# Reading the interface of a nucleotidase minibinder

The target is a 5'(3')-deoxyribonucleotidase from Bacteroidota: MARIIIDMDEVMADIVPHMIEYYQQATGEKVDIEQLAGKHVHEAVSQPELIRQILLTPGFFRTAPLIKDSVTTIQALNNVHEVYIVSAAMEFPQSLIEKYEWLEEHFPFISWQQITLCGSKQLVSGDYMIDDHLKNLDYFNGEKLLFTSPHNVFIEKHTRINNWQEIANLLLPPVSNPFHAKFTQQAAV

The starting design is a 66-residue minibinder: MKKTDEEIEREAAEMLARLQANIAGMGLSPEEREKGLELARFLAQADAMWLRRKREGLVSDWDLDY

A model of the two together, with the target as the first chain:
Amino acid sequence: MARIIIDMDEVMADIVPHMIEYYQQATGEKVDIEQLAGKHVHEAVSQPELIRQILLTPGFFRTAPLIKDSVTTIQALNNVHEVYIVSAAMEFPQSLIEKYEWLEEHFPFISWQQITLCGSKQLVSGDYMIDDHLKNLDYFNGEKLLFTSPHNVFIEKHTRINNWQEIANLLLPPVSNPFHAKFTQQAAV
Amino acid sequence: MKKTDEEIEREAAEMLARLQANIAGMGLSPEEREKGLELARFLAQADAMWLRRKREGLVSDWDLDY
């Protein structure tokens, strides 16, 4: 049993394509996600100020799509580990209720006691942190798992994790791993 | 250095007009156009709100964790 600290944006919620969709709806400028290697969206668009305004838009966080396999894997982790969701959401205070409601909808097995909405993650401790930003990982007291996002693809620090299946293989015993059971069941058929 | 209320409202109105012109040029379906115009209004309002908060020292410049 371990304490696992999980980021929301770009780890559980697929923010980059969601933001691109909002940006394209407002500007008509096409943004190709494959051209974002090593960049945040605001570093790759002609009107970067609009990205901040999109993050302030009512409904943006509330309607974010899921990162593939996040729900299934986090549910399995929550059965055998001490899971906490931590989001540095205070920069956008209107996002607080939206992020809580988003978690309630998609992750109903996570209680309110497992959710921390904060300004800085420096107060957080645990055995593992899964986050896409170095500023959160660099000072964490446990194992630092860098979750792949377009902006961090060239970063060579910490342990890189590309998807939720890799996390499941690392942190779940085989009997609790939904991808191990799916793979074993697939091979038998 | 600090913007007046009039300057903030003018900047938001200019942003809204620019976004409306962009949307008008995109050849959208009526539903897509309506969604785009609603978003444009929110983006302009958010810009004014951000500028006021920045003037009050309640927010800092850009360094987003997203």

Two binder helices rest against a mostly helical site spanning target residues Tyr22 to Gly28 and Leu50 to Pro58. The binder's tail reaches toward target His42, Phe92 and His133. All structures and binding effects here are model predictions, so experiments might show something different.

Each candidate makes one substitution in the template, the best binder so far.

## 1. Tryptophan 62 to leucine

Binder Trp62 sits in the tail, with no stable target contact. How does leucine rank against it?

About level in predicted binding, so the template stays. Leu62 also finds no steady partner, and binder Leu64 loses contact with target Phe92.

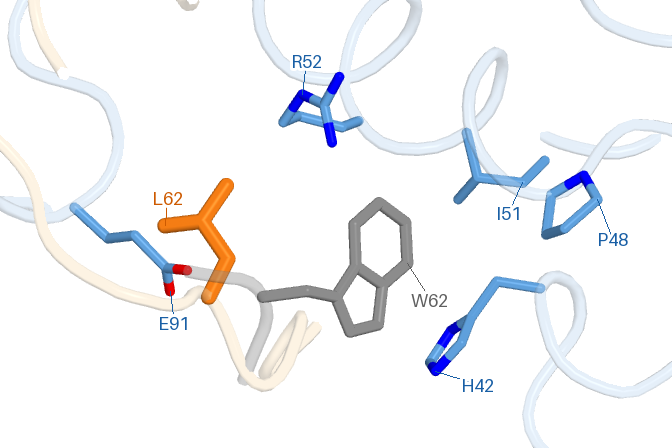
Tryptophan 62 (gray) to leucine (orange), with target residues including Arg52 and Glu91 in blue. In every panel, a dashed line is a polar contact in that particular model; the text follows the consensus of the predictions, so the two can differ.

## 2. Leucine 43 to aspartate

Leu43, in the binder's second helix, lies against target Gln53 and Ile54. Does aspartate improve or spoil binding?

It is predicted to spoil it badly, and no reliable bound arrangement emerges. Burying a charge in a hydrophobic contact is probably costly.

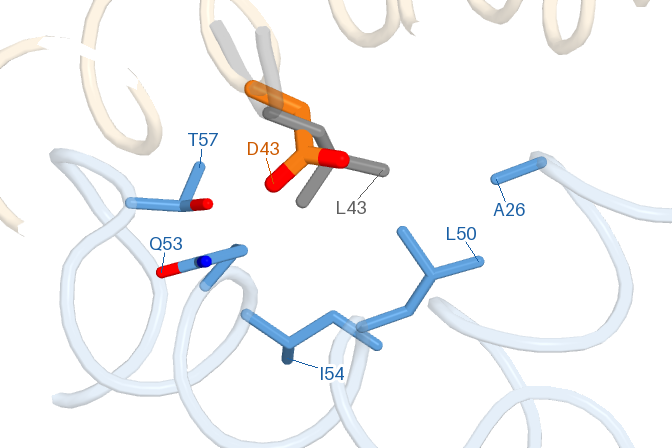
Leucine 43 to aspartate, overlaid on the template's pose beside target Gln53 and Ile54.

## 3. Alanine 46 to asparagine

Binder Ala46, a turn further along, touches target Gln53 and Leu56. Is asparagine an improvement?

Yes, a predicted improvement, and this becomes the template. Asn46 keeps both contacts and adds hydrogen bonds to target Thr57 and the Gln53 backbone, which likely explain the gain.

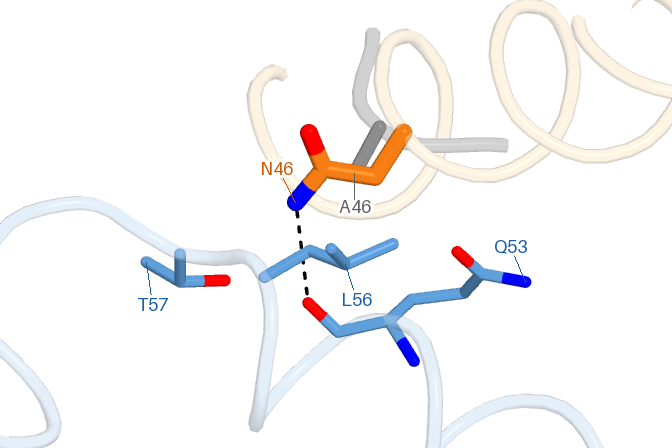
Alanine 46 to asparagine, with target Gln53, Leu56 and Thr57.

## 4. Leucine 39 to arginine

Leu39, in the binder's second helix, nestles against target Tyr22, Gln25 and Ala26. Is arginine worth trying?

Probably not, as binding is predicted to fall steeply. The binder cannot be placed with confidence, perhaps because a long, charged side chain suits this largely nonpolar patch poorly.

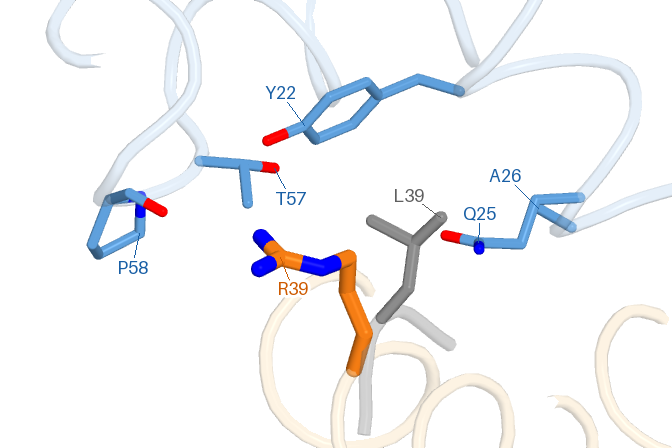
Leucine 39 to arginine, overlaid on the template's pose near target Tyr22, Gln25 and Ala26.

## 5. Leucine 43 to valine

Binder Leu43 contacts target Gln53 and Ile54. Does valine reduce affinity?

Yes, predicted affinity drops sharply, leaving the binding geometry uncertain. Hydrophobicity alone seems insufficient: valine has a shorter reach and is less comfortable in a helix.

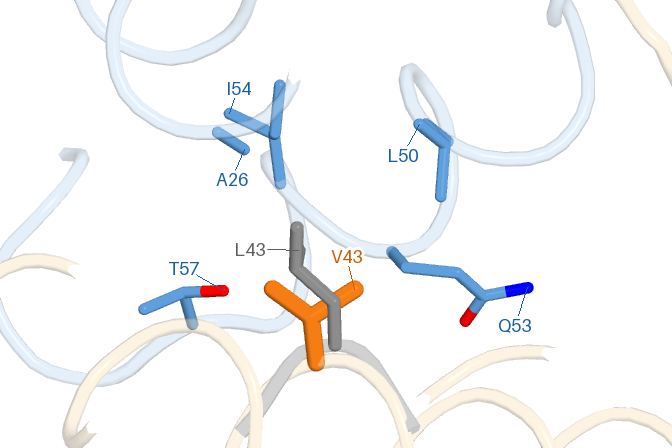
Leucine 43 to valine, superimposed on the template's pose with target Gln53 and Ile54.

## 6. Phenylalanine 42 to threonine

Phe42, on the binder's second helix, covers target Thr57 and Pro58. Does threonine make a tighter or looser binder?

Tighter, by prediction, and it is carried forward. Thr42 touches only target Thr57. Elsewhere, binder Asn22 gains a hydrogen bond to the target's Thr27 backbone, while binder Asp47 loses one to target Gln53. The smaller residue may let the helices settle better.

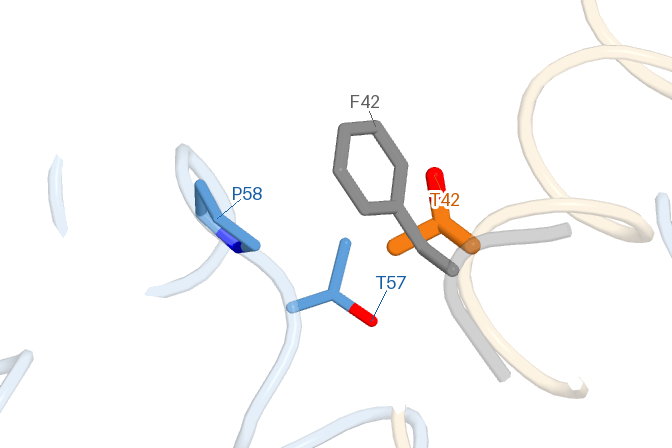
Phenylalanine 42 to threonine, beside target Thr57 and Pro58.

## 7. Aspartate 47 to threonine

Binder Asp47, also in the second helix, leans on target Gln53. Where does the threonine candidate rank?

Roughly level with the template in modelled binding, so aspartate stays. Thr47 hydrogen-bonds through its backbone to target Gln53, and the negative charge appears dispensable.

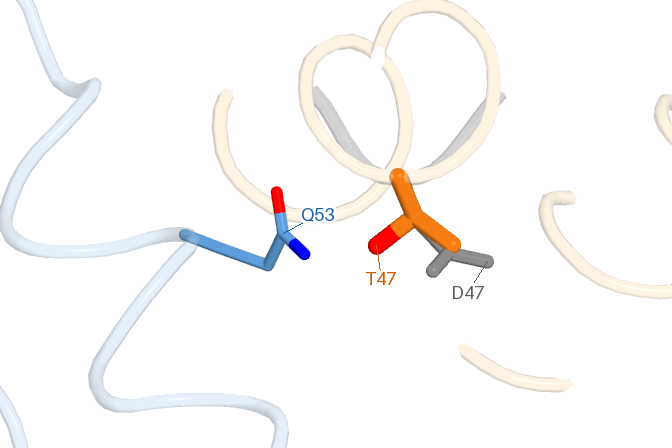
Aspartate 47 to threonine, with target Gln53.

## 8. Threonine 42 to alanine

Binder Thr42 rests on target Thr57. Does alanine tend to help or harm binding?

It harms predicted binding greatly. Ala42 makes no lasting target contact, and binder Asp65 ends up near the like-charged target Glu91. Position 42 apparently needs enough side chain to reach the target, though less than phenylalanine supplies.

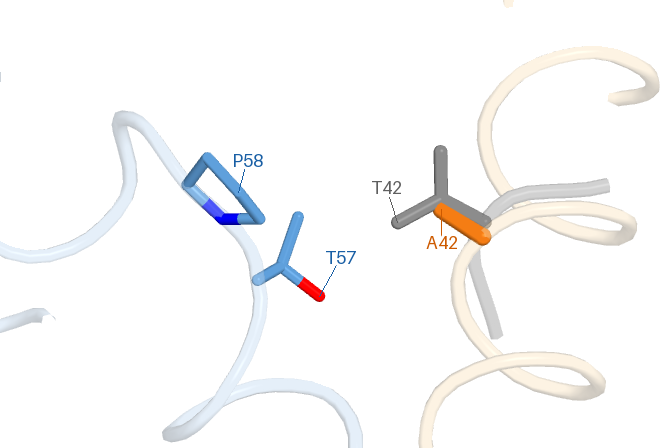
Threonine 42 to alanine, near target Thr57 and Pro58.

## 9. Tryptophan 62 to aspartate

In the current template, Trp62 lies against target Glu91 and Phe92. Is aspartate a step forward?

Yes, computed binding improves, giving a new template. Asp62 only grazes target Arg52, but binder Asp61 gains a backbone hydrogen bond to that arginine, and binder Met49 and Trp50 gain contact with target Leu56. Binder Asn22 loses its bond to target Thr27. Extra negative charge near the arginine may help seat the tail.

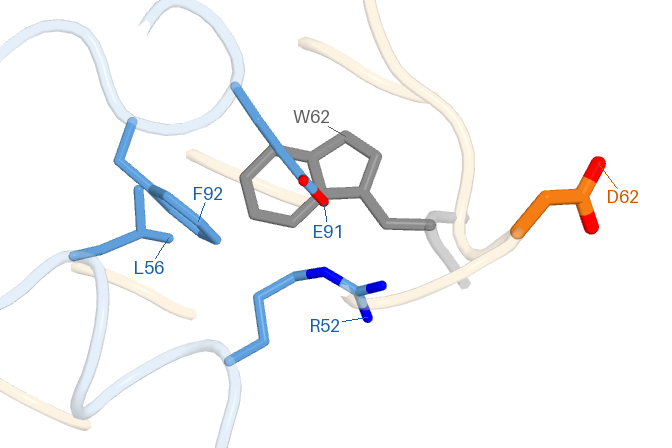
Tryptophan 62 to aspartate, with target Arg52, Leu56, Glu91 and Phe92.

## 10. Serine 60 to tryptophan

Ser60, in the binder's tail, just brushes target Arg52. Is tryptophan worthwhile?

Not for binding, where little change is expected, so serine stays. Trp60 makes similarly marginal contact, suggesting that its ring goes largely unused.

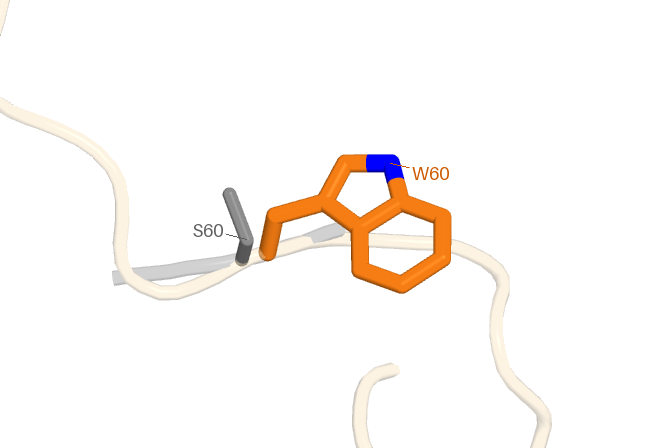
Serine 60 to tryptophan, with no target residue close enough to draw.

## 11. Asparagine 46 to phenylalanine

Binder Asn46 touches target Gln53 and Leu56 and hydrogen-bonds to Thr57 and the Gln53 backbone. Does phenylalanine lower affinity?

Yes, the predicted loss is large. Phe46 contacts all three target residues plus Pro58 but forms neither hydrogen bond, and binder Asp47 loses its backbone bond to target Gln53. Broader packing seems a poor replacement for polar pairing.

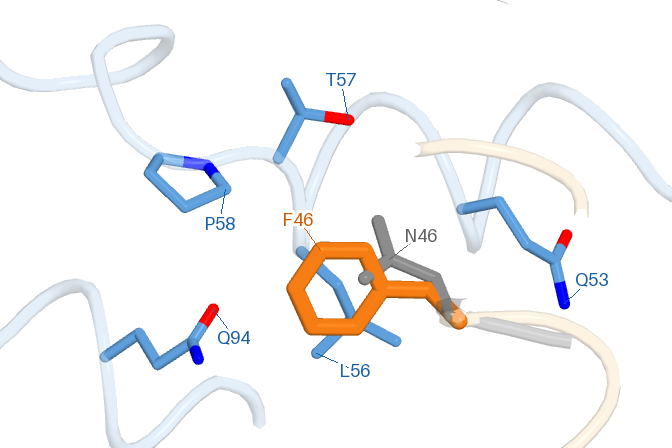
Asparagine 46 to phenylalanine, among target Gln53, Leu56, Thr57 and Pro58.

## 12. Tryptophan 50 to tyrosine

Trp50, in the binder's second helix, lies across target Arg52 and Leu56. Is the tyrosine candidate tighter or looser?

Neither: predicted affinity roughly matches the template, which stays. Tyr50 keeps only the target Arg52 contact, and binder Asp61 loses its hydrogen bond and salt bridge to that arginine. The contacts do not explain why this costs so little.

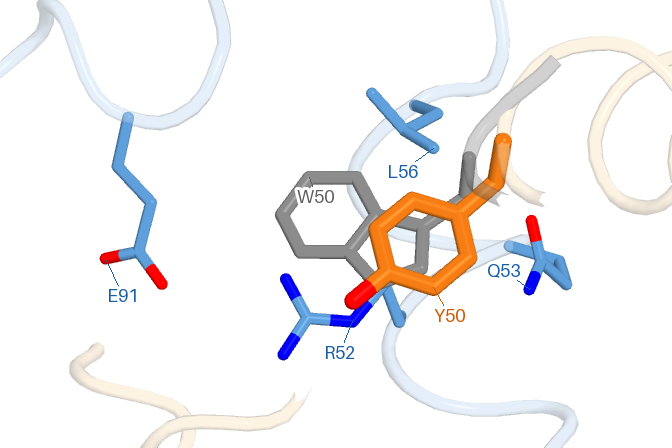
Tryptophan 50 to tyrosine, beside target Arg52 and Leu56.

## 13. Leucine 19 to phenylalanine

Leu19, in the binder's first helix, meets target Ala26 and Leu50. How does phenylalanine rank?

Far below the template in predicted binding. Phe19 retains only target Leu50, while binder Arg18 loses its hydrogen bond to target Gln47 and salt bridge with Glu49. The ring may push the helix out of position.

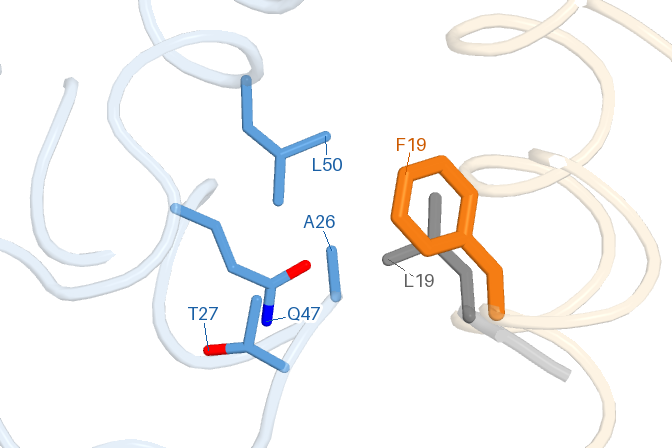
Leucine 19 to phenylalanine, with target Ala26, Gln47 and Leu50.

## 14. Leucine 43 to glutamine

Binder Leu43 still sits against target Gln53 and Ile54. Does glutamine strengthen or weaken binding?

It is predicted to weaken it severely, with no dependable model of the complex. Together with aspartate and valine, this suggests that both leucine's shape and its nonpolar character matter.

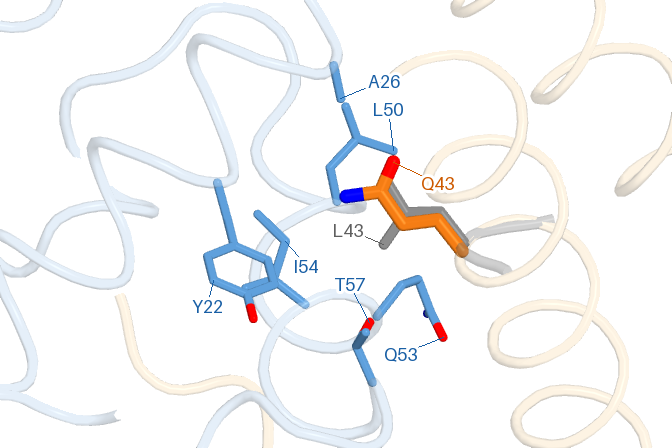
Leucine 43 to glutamine, overlaid on the template's pose near target Gln53 and Ile54.

## 15. Aspartate 47 to leucine

Binder Asp47 touches target Gln53 and hydrogen-bonds to it through the binder backbone. Is leucine an improvement?

Yes, predicted binding improves, and leucine joins the template. Leu47 keeps both interactions, although binder Asp61 loses its bonds to target Arg52. The contacts offer no clear explanation. Since threonine changed little, leucine's larger nonpolar surface or helix preference may matter more than charge removal.

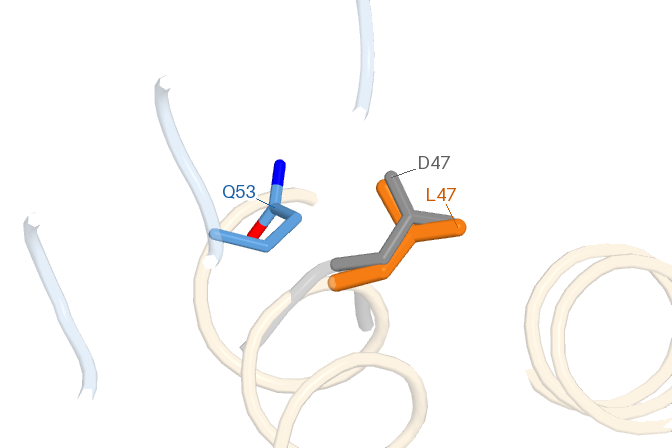
Aspartate 47 to leucine, beside target Gln53.

## 16. Asparagine 46 to tyrosine

Binder Asn46 lies against target Gln53 and Leu56, hydrogen-bonding to Thr57 and the Gln53 backbone. Does tyrosine tighten or loosen binding?

It loosens it greatly in the prediction. Tyr46 touches target Leu56 and Pro58 but loses both bonds. As with phenylalanine, a ring seems unable to replace the compact amide.

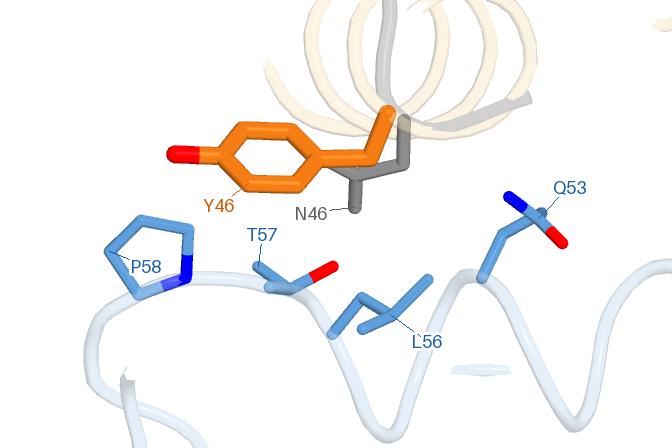
Asparagine 46 to tyrosine, with target Gln53, Leu56, Thr57 and Pro58.

## What this target wants

The best design is candidate 15, which carries Thr42, Asn46, Leu47 and Asp62. Its interface is confidently modelled, and its predicted binding is far better than the starting design's.

Its sequence is: MKKTDEEIEREAAEMLARLQANIAGMGLSPEEREKGLELARTLAQNLAMWLRRKREGLVSDDDLDY

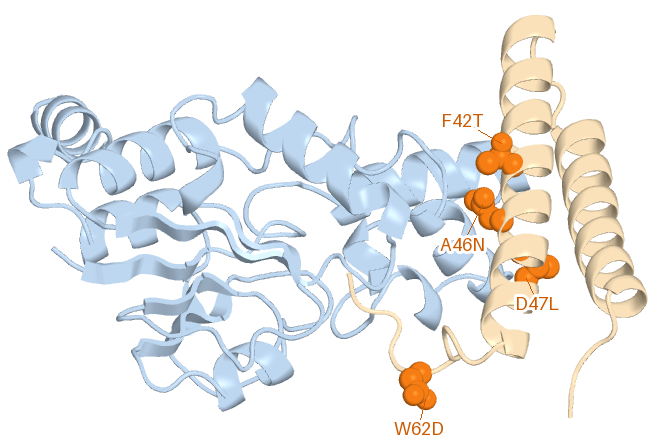
The final complex, with the target pale blue, the binder pale orange and substituted side chains as orange spheres.

The predictions favor leucines at binder positions 19, 39 and 43, facing the nonpolar surface of target Tyr22, Ala26, Leu50 and Ile54. Beside them, they favor a modest threonine at 42 to reach target Thr57, an asparagine at 46 to hydrogen-bond with target Thr57 and the Gln53 backbone, and leucine at 47.

In the binder's tail, aspartate is favored over tryptophan at 62, near target Arg52. Binder Leu64, Asp65 and Tyr66 make extensive contacts, though no candidate tests them. Binder positions 50 and 60 tolerate the substitutions tried.

The predictions argue against arginine at binder position 39, polar or shorter residues at 43, alanine at 42, and aromatic rings at 19, 42 or 46.